The target is ubiquitin carboxyl-terminal hydrolase 8-like from Euteleostomi, or a portion of it. Its binding site is a largely helical surface where nonpolar side chains lie among acidic and basic ones.

Target sequence: MPAVSSGVKDLYLSTNLGDLNKKAEVKPDKINTKSYVQSACKIFKAAEECRLDGDEEKAYVLYMKYLTVYDLIKKRPDFKQQQEFFLSLLGPTSFKKAIEEAEKLSESLKLRYEEVEVRKKLEEKERQEEKKRREDKVEKDGGRASPKGGKEIKKVKEQKELKNGPSIGEDGNQQTD

Starting 63-residue minibinder: NAEEIAFEILERIARRPNRALRRFRILDFLDQVSGAISREFLESLEEALPEDGREAIREFLSQ

The predicted pose of the binder on its target:
């Protein structure tokens, strides 16, 4: 497995953003709200660490988990009663930061997943062309006549003209042909 | 006015490519402007936005 030369880890977790979004799904939890907020803070910190490590797939999943958990916590009745306290623990700008970083990651990941798909299509095209060449070779052995005369190319240099480009050359390759 | 500016911002959010993140951006924006935007305006926007934007507005209005 090649090393990541740009500081970005190779893709390993998924093949598309939809699957990453599924990996980021969170089930509602009935733990007390303070504990849930502390869990969310750990998720955000882990997302930041993964982003700085160049693990774009995991960072994206963790930011999306954070956004979902944040939204779930915000809907709790006791969150509203102690909103300033819980927002100070979560960080007043962390929700917006997570959105912004997840967007950057999603744009990068979308292009990277598309690049992989293009590479796969090119490799499949090469494989089909090789299969066709092998099939054509089998038919040719079965009944081929060669219409191509054995024409020797003139060996004069001109000059010019013609294209010449002299010379001479041949050739390490003797394609007479 | 504030409602025209809000509509313009919501249209910009609607053009972003990631559906799940559009929802979160709409919710974050609506939280920021909740005192300056009428409920009637938000209801009118619901019909003007794509489905994921409509879901976010309905969720905000149900709070």
């Amino acid at each position: 497995m090649p090393a990541v030369s740009s500081g970005v880890k190779d893709l390993y977790l998924s093949t598309n953003l939809g699957d990453l979004n599924k990996k980021a799904e969170v089930k509602p939890d009935k733990i007390n709200t303070k504990s849930y907020v502390q869990s969310a803070c750990k998720i955000f910190k882990a997302a930041e660490e993964c982003r700085l490590d160049g693990d774009e797939e995991k960072a994206y999943v963790l930011y999306m988990k954070y956004l979902t958990v944040y939204d779930l916590i915000k809907k709790r009745p006791d969150f509203k009663q102690q909103q300033e306290f819980f927002l100070s623990l979560l960080g007043p700008t962390s929700f917006k930061k997570a959105i912004e970083e997840a967007e950057k990651l999603s744009e990068s990941l979308k292009l990277r997943y598309e690049e992989v798909e293009v590479r796969k299509k090119l490799e499949e095209k090469e494989r089909q062309e090789e299969k066709k060449r092998r099939e054509d070779k089998v038919e040719k052995d079965g009944g081929r006549a060669s219409p191509k005369g054995g024409k020797e190319i003139k060996k004069v240099k001109e000059q010019k003209e013609l294209k010449n480009g002299p010379s001479i050359g041949e050739d390490g390759n003797q394609q007479t042909d | 006015n504030a409602e025209e500016i809000a509509f313009e911002i919501l249209e910009r959010i609607a053009r972003r490519p990631n559906r799940a993140l559009r929802r979160f951006r709409i919710l974050d924006f609506l939280d920021q402007v909740s005192g300056a935007i009428s409920r009637e305006f938000l209801e009118s926007l619901e019909e003007a936005l794509p489905e994921d934007g409509r879901e976010a507005i309905r969720e905000f209005l149900s709070q």

All structures and outcomes here come from computation, not from measurement. Mutations are always in the binder, and each round is made on the running best and compared with it.

Binder Leu21 rests against target Met64, Ala102 and Glu103, binder Phe24 against target Leu67, Thr68, Phe95 and Ile99, and binder Asp28 against target Phe95. In which direction do p.Leu21Val, p.Phe24Trp and p.Asp28Tyr, all in helix 2, move predicted binding?

Upward, and this becomes the running best. Valine keeps leucine's partners, tryptophan adds target Asp71, and tyrosine adds target Lys96 and Ile99. The larger aromatics probably cover the nonpolar patch better, though no mutation is tested alone.

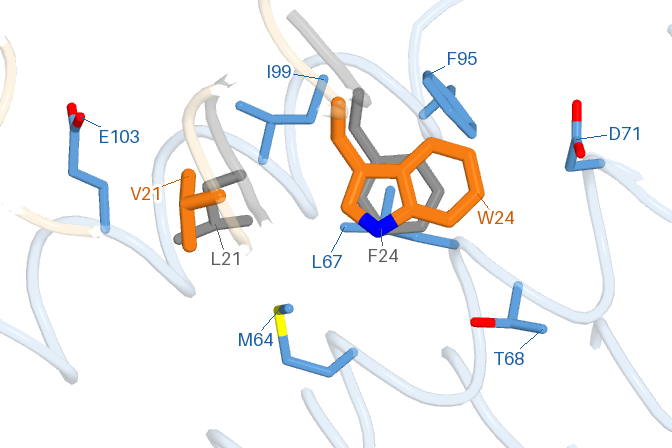
Mutations p.Phe24Trp and p.Leu21Val, with old side chains gray, new ones orange, and target residues including Met64, Leu67 and Phe95 blue. Here and below, any dashes link polar atoms that lie close in one sampled model; the text goes by what most predictions agree on, which may be fewer bonds.

In a binder loop, Arg16 forms a salt bridge with target Glu103 and Asn18 hydrogen-bonds to target Tyr60 and Ser106; binder Tyr28 covers target Phe95, Lys96 and Ile99. Do p.Arg16Tyr, p.Asn18Phe and p.Tyr28Phe compromise binding?

Yes, predicted binding is severely compromised. No reliable placement emerges, so blaming the loss of the loop's polar contacts is only an inference.

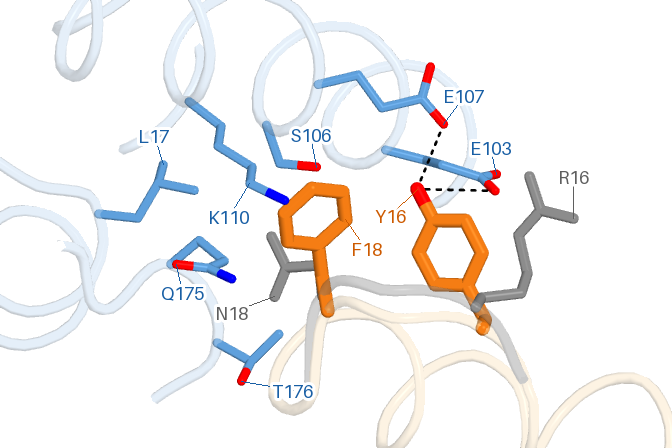
Mutations p.Asn18Phe and p.Arg16Tyr, with target Glu103, Ser106 and Glu107.

Binder Val21 touches target Met64, Ala102 and Glu103, while binder Ala14 (helix 1) and Ile37 (a loop) make no lasting contact. Do p.Ala14Met, p.Val21Leu and p.Ile37Val favour or disfavour binding?

They favour predicted binding, and all three are carried forward. The restored leucine also reaches target Ile99. Its extra length is a plausible cause, since the other two positions stay off the interface.

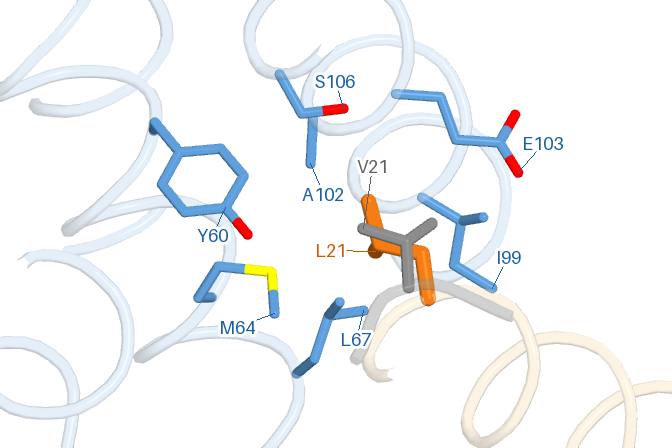
Mutation p.Val21Leu, with target Met64, Ile99 and Ala102.

Binder Arg25 (helix 2) lies on target Ile99 and pairs with Glu103, binder Tyr28 meets target Phe95 and Lys96, and binder Glu59 (helix 4) sits near target Asp71. Is predicted binding up, down or flat with p.Arg25Ala, p.Tyr28Arg and p.Glu59Asp?

Down. Alanine loses the salt bridge, and the new arginine brings positive charge beside target Lys96. These costs apparently outweigh the aspartate's new bridge to target Lys75.

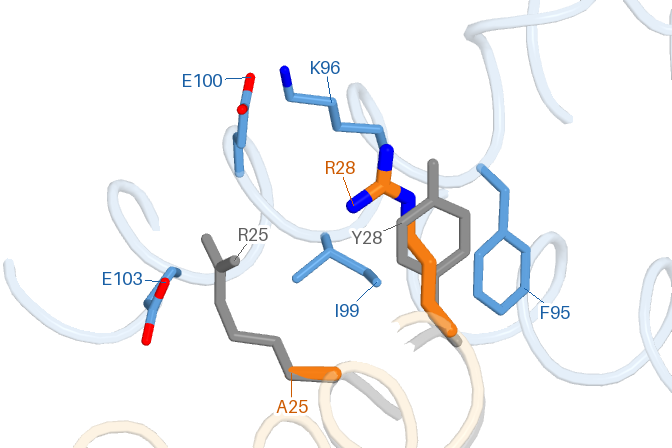
Mutations p.Tyr28Arg and p.Arg25Ala, with target Lys96, Ile99 and Glu103.

Binder Leu21 nestles among target Met64, Ile99, Ala102 and Glu103, binder Tyr28 meets target Phe95 and Lys96, and binder Asp31 (helix 2) pairs with target Lys74. Which way do p.Leu21Tyr, p.Tyr28Phe and p.Asp31Tyr shift modelled binding?

Sharply downward. The binder cannot be placed with confidence; crowding at position 21 and the missing acid at 31 are possible causes.

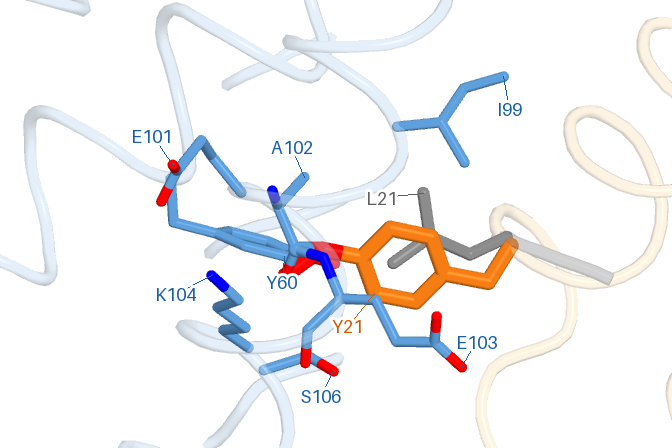
Mutation p.Leu21Tyr, with target Tyr60, Ala102 and Glu103.

With binder Leu21 and Tyr28 holding those same contacts, do p.Leu21Ile and p.Tyr28Gln compromise binding?

Yes, expected binding falls greatly. The binder shifts, isoleucine trades target Ala102 and Glu103 for Leu67, and glutamine finds no steady partner. Both the altered branching and the lost ring may matter.

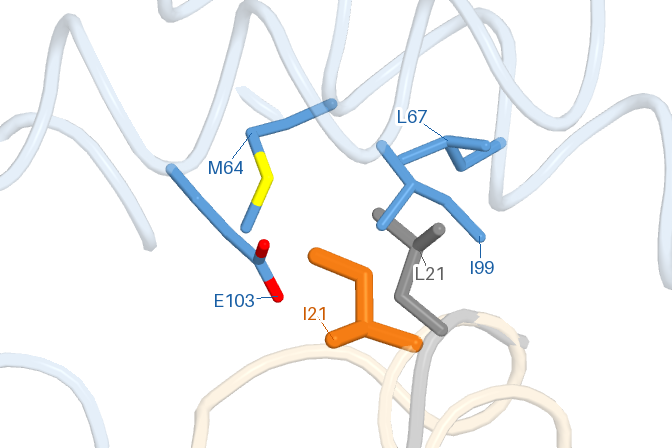
Mutation p.Leu21Ile, with the old binder overlaid on the new pose beside target Met64, Leu67 and Ile99.

Binder Asn18 bonds to target Tyr60 and Ser106, binder Ala20 (helix 2) grazes target Asn21 and Met64, and binder Asp31 pairs with target Lys74. Is binding favoured or disfavoured by p.Asn18Gln, p.Ala20Leu and p.Asp31Glu?

It is predicted to be strongly disfavoured. Leucine settles on target Met64 and glutamate keeps the bridge, but glutamine loses both hydrogen bonds, perhaps because it is too long.

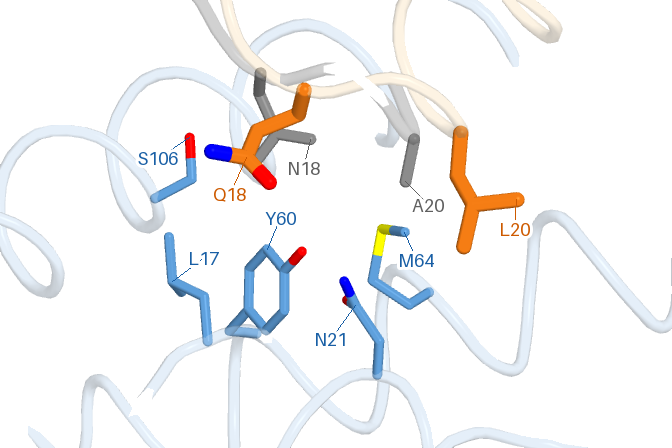
Mutations p.Asn18Gln and p.Ala20Leu, with target Tyr60, Met64 and Ser106.

Binder Arg16 pairs with target Glu103, while binder Ala20 and Asp31 sit as just described. Do p.Arg16Lys, p.Ala20Leu and p.Asp31Glu leave computed binding up, down or flat?

Down. Leucine meets target Asn21 and Met64, but lysine only brushes target Glu103, suggesting that charge alone cannot replace arginine. With the same two companion mutations, changing binder Asn18 costs more.

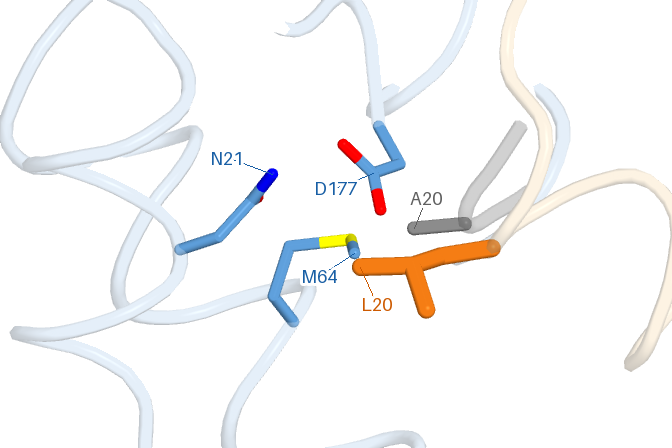
Mutation p.Ala20Leu, with target Asn21, Met64 and Asp177.

Binder loop residue Pro17 skims target Glu107, binder Trp24 spans target Leu67, Thr68, Asp71, Phe95 and Ile99, and binder Asp31 pairs with target Lys74. Where do p.Pro17Asn, p.Trp24Met and p.Asp31Tyr take predicted binding?

Far downward. Asparagine has no stable contact, methionine retains only target Leu67, and tyrosine gives up the salt bridge while hydrogen-bonding to target Asp71. Losing the broad ring probably contributes.

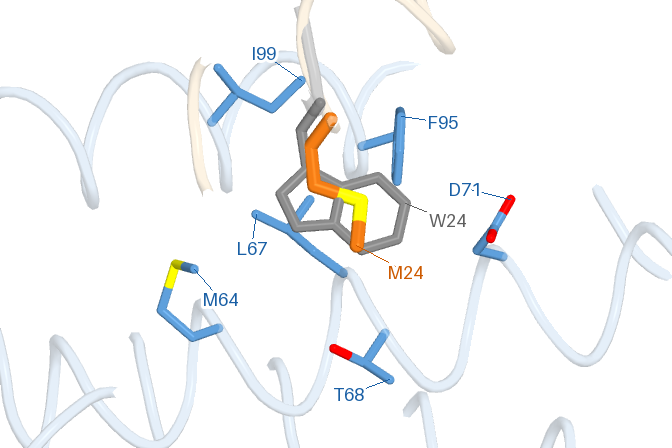
Mutation p.Trp24Met, with target Leu67, Phe95 and Ile99.

Binder Ala20 grazes target Asn21 and Met64, binder Trp24 spans that same patch, and binder Arg25 engages target Ile99 and Glu103. Is binding compromised by p.Ala20Ser, p.Trp24Phe and p.Arg25Leu?

Yes, modelled binding weakens. Serine's contacts change little, but phenylalanine misses target Phe95 and Ile99, and leucine cannot pair with target Glu103. Either loss could explain the drop.

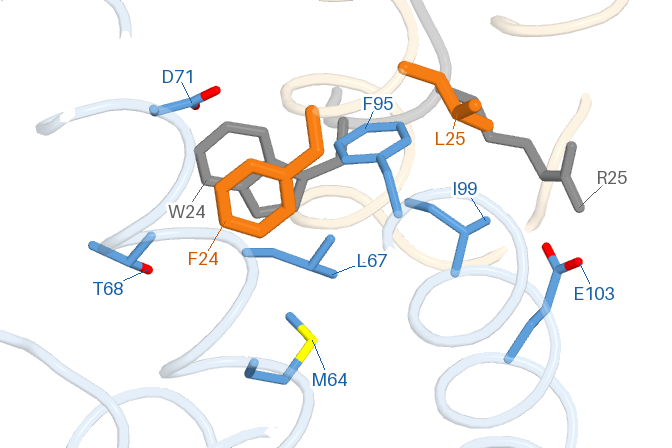
Mutations p.Trp24Phe and p.Arg25Leu, with target Phe95, Ile99 and Glu103.

Binder Arg16 and Asn18 tie their loop to target Glu103, Tyr60 and Ser106. Do p.Arg16Val and p.Asn18Gln favour or disfavour binding?

They heavily disfavour predicted binding. Both replacements make only glancing contacts, which suggests that the loop depends on its salt bridge and hydrogen bonds.

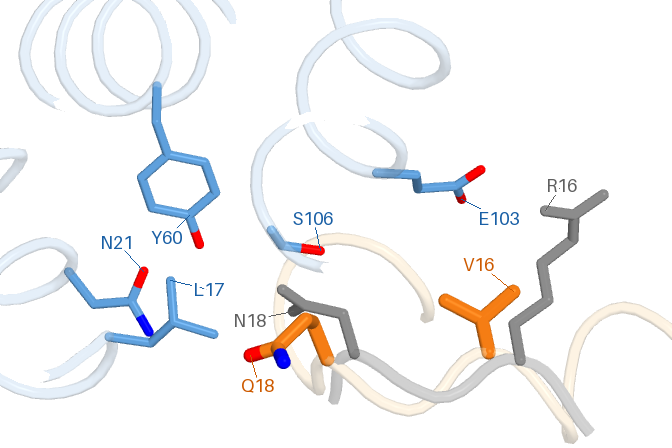
Mutations p.Asn18Gln and p.Arg16Val, with target Tyr60, Glu103 and Ser106.

Binder Pro17 skims target Glu107, binder Arg25 engages target Ile99 and Glu103, and binder Glu59 neighbours target Asp71. Is expected binding up, down or flat after p.Pro17Leu, p.Arg25Glu and p.Glu59Gln?

Down, by a wide margin. Leucine and glutamine make little contact. The new glutamate still touches target Ile99 but loses the bridge, and its charge probably suits this acidic stretch poorly.

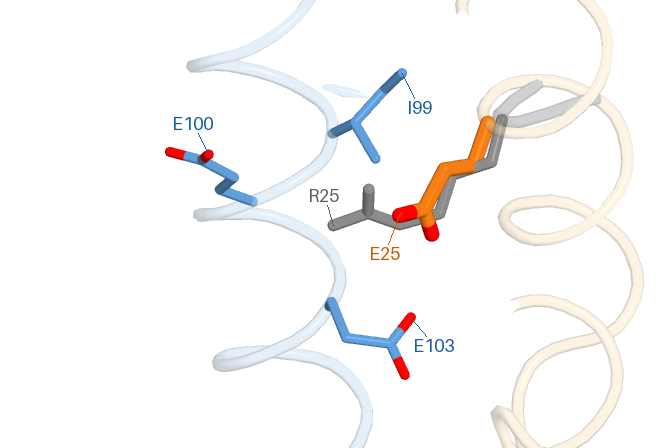
Mutation p.Arg25Glu, with target Ile99, Glu100 and Glu103.

Binder Arg16 and Asp31 pair with target Glu103 and Lys74 respectively, and binder Glu59 lies near target Asp71. In which direction do p.Arg16Tyr, p.Asp31Ala and p.Glu59Asp move computed binding?

Steeply downward. Tyrosine leans on target Glu103, but both original bridges vanish, and the new aspartate's bridge to target Lys75 seemingly cannot compensate.

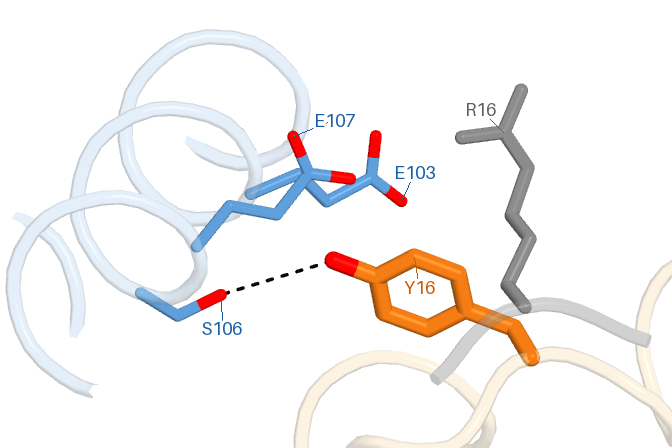
Mutation p.Arg16Tyr, with target Glu103, Ser106 and Glu107.

Binder Trp24 and Tyr28 cover the patch around target Phe95, and binder Asp31 pairs with target Lys74. Do p.Trp24Gln, p.Tyr28Phe and p.Asp31Tyr compromise binding?

Yes, predicted binding suffers badly. Glutamine hydrogen-bonds to target Asp71 but loses Thr68, phenylalanine keeps its position's contacts, and the new tyrosine merely rests on target Lys74. Reduced aromatic surface and the broken bridge are likely costs.

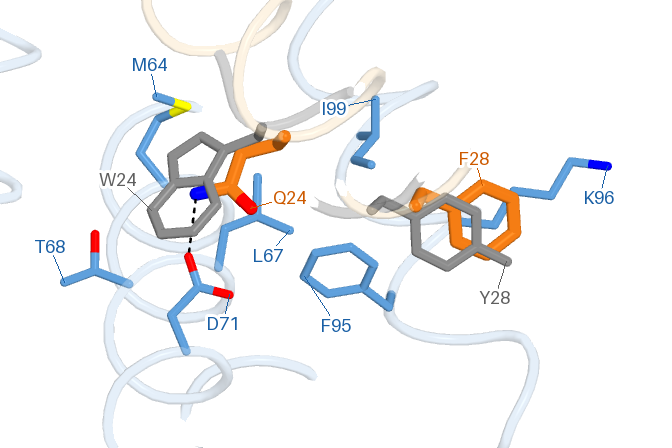
Mutations p.Trp24Gln and p.Tyr28Phe, with target Asp71, Phe95 and Lys96.

Binder Arg25 lies on target Ile99 and pairs with Glu103, while binder Glu59 sits near the like-charged target Asp71. Is binding favoured or disfavoured by p.Arg25Trp and p.Glu59Asp?

It is predicted to be favoured, and both join the running best. Tryptophan covers target Ile99 and Glu100 and hydrogen-bonds to Glu103, plausibly adding surface while preserving a polar link. Aspartate bridges to target Lys75, but it also appears in two losing rounds, so its share is uncertain.

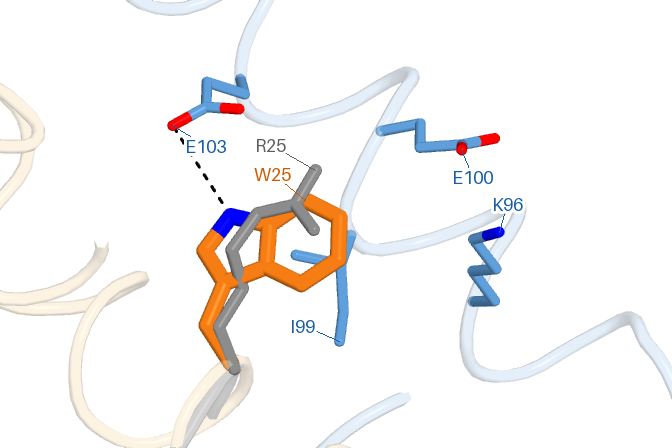
Mutation p.Arg25Trp, with target Ile99, Glu100 and Glu103.

Binder Pro17 skims target Glu107, binder Leu21 touches target Met64, Ala102 and Glu103, and binder Arg23 (helix 2) lies near target Lys75. Which way do p.Pro17Ala, p.Leu21Trp and p.Arg23Lys shift modelled binding?

Markedly downward. Alanine and lysine make no steady contact. Tryptophan gains target Tyr60 and Ser106, but binder Arg16 loses target Glu103 and binder Asn18 loses its bond to target Tyr60, suggesting that the bulky ring displaces the loop.

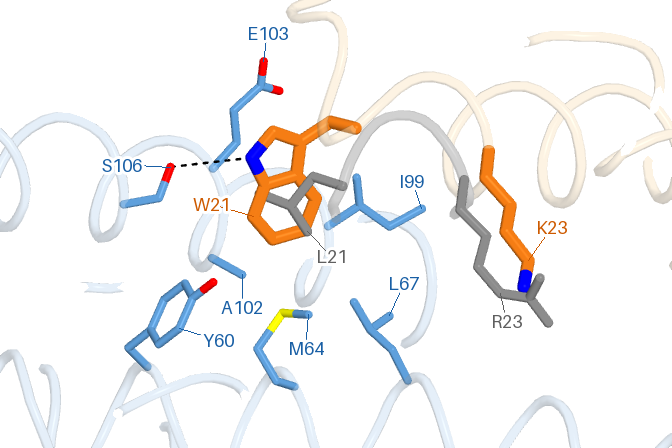
Mutations p.Leu21Trp and p.Arg23Lys, with target Tyr60, Glu103 and Ser106.

The overall best comes from round 15, with predicted binding far better than at the start. It carries p.Ala14Met, p.Phe24Trp, p.Arg25Trp, p.Asp28Tyr, p.Ile37Val and p.Glu59Asp.

Final sequence: NAEEIAFEILERIMRRPNRALRRWWILYFLDQVSGAVSREFLESLEEALPEDGREAIRDFLSQ

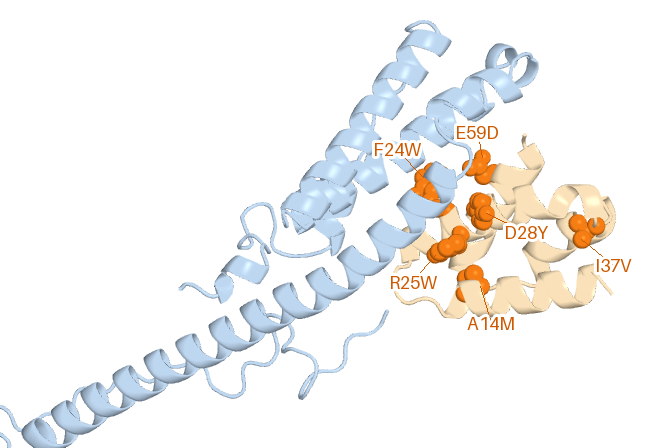
The final complex, with the target pale blue, the binder pale orange and side chains that differ from the start as orange spheres.

Although mutations always come in groups, the predictions favour an aromatic face on binder helix 2: Trp24, Trp25 and Tyr28 over the region of target Leu67, Phe95 and Ile99, with position 25 also donating a hydrogen bond to target Glu103. Beside them, a moderately sized binder Leu21 suits target Met64 and Ala102. Around this core, they favour binder Arg16 for target Glu103, binder Asn18 for target Tyr60 and Ser106, binder Asp31 for target Lys74, and possibly binder Asp59 for target Lys75. In the binder, they argue against aromatics at 21, smaller residues at 24, an acid or a purely aliphatic side chain at 25, and replacements that break the polar links at 16, 18 or 31.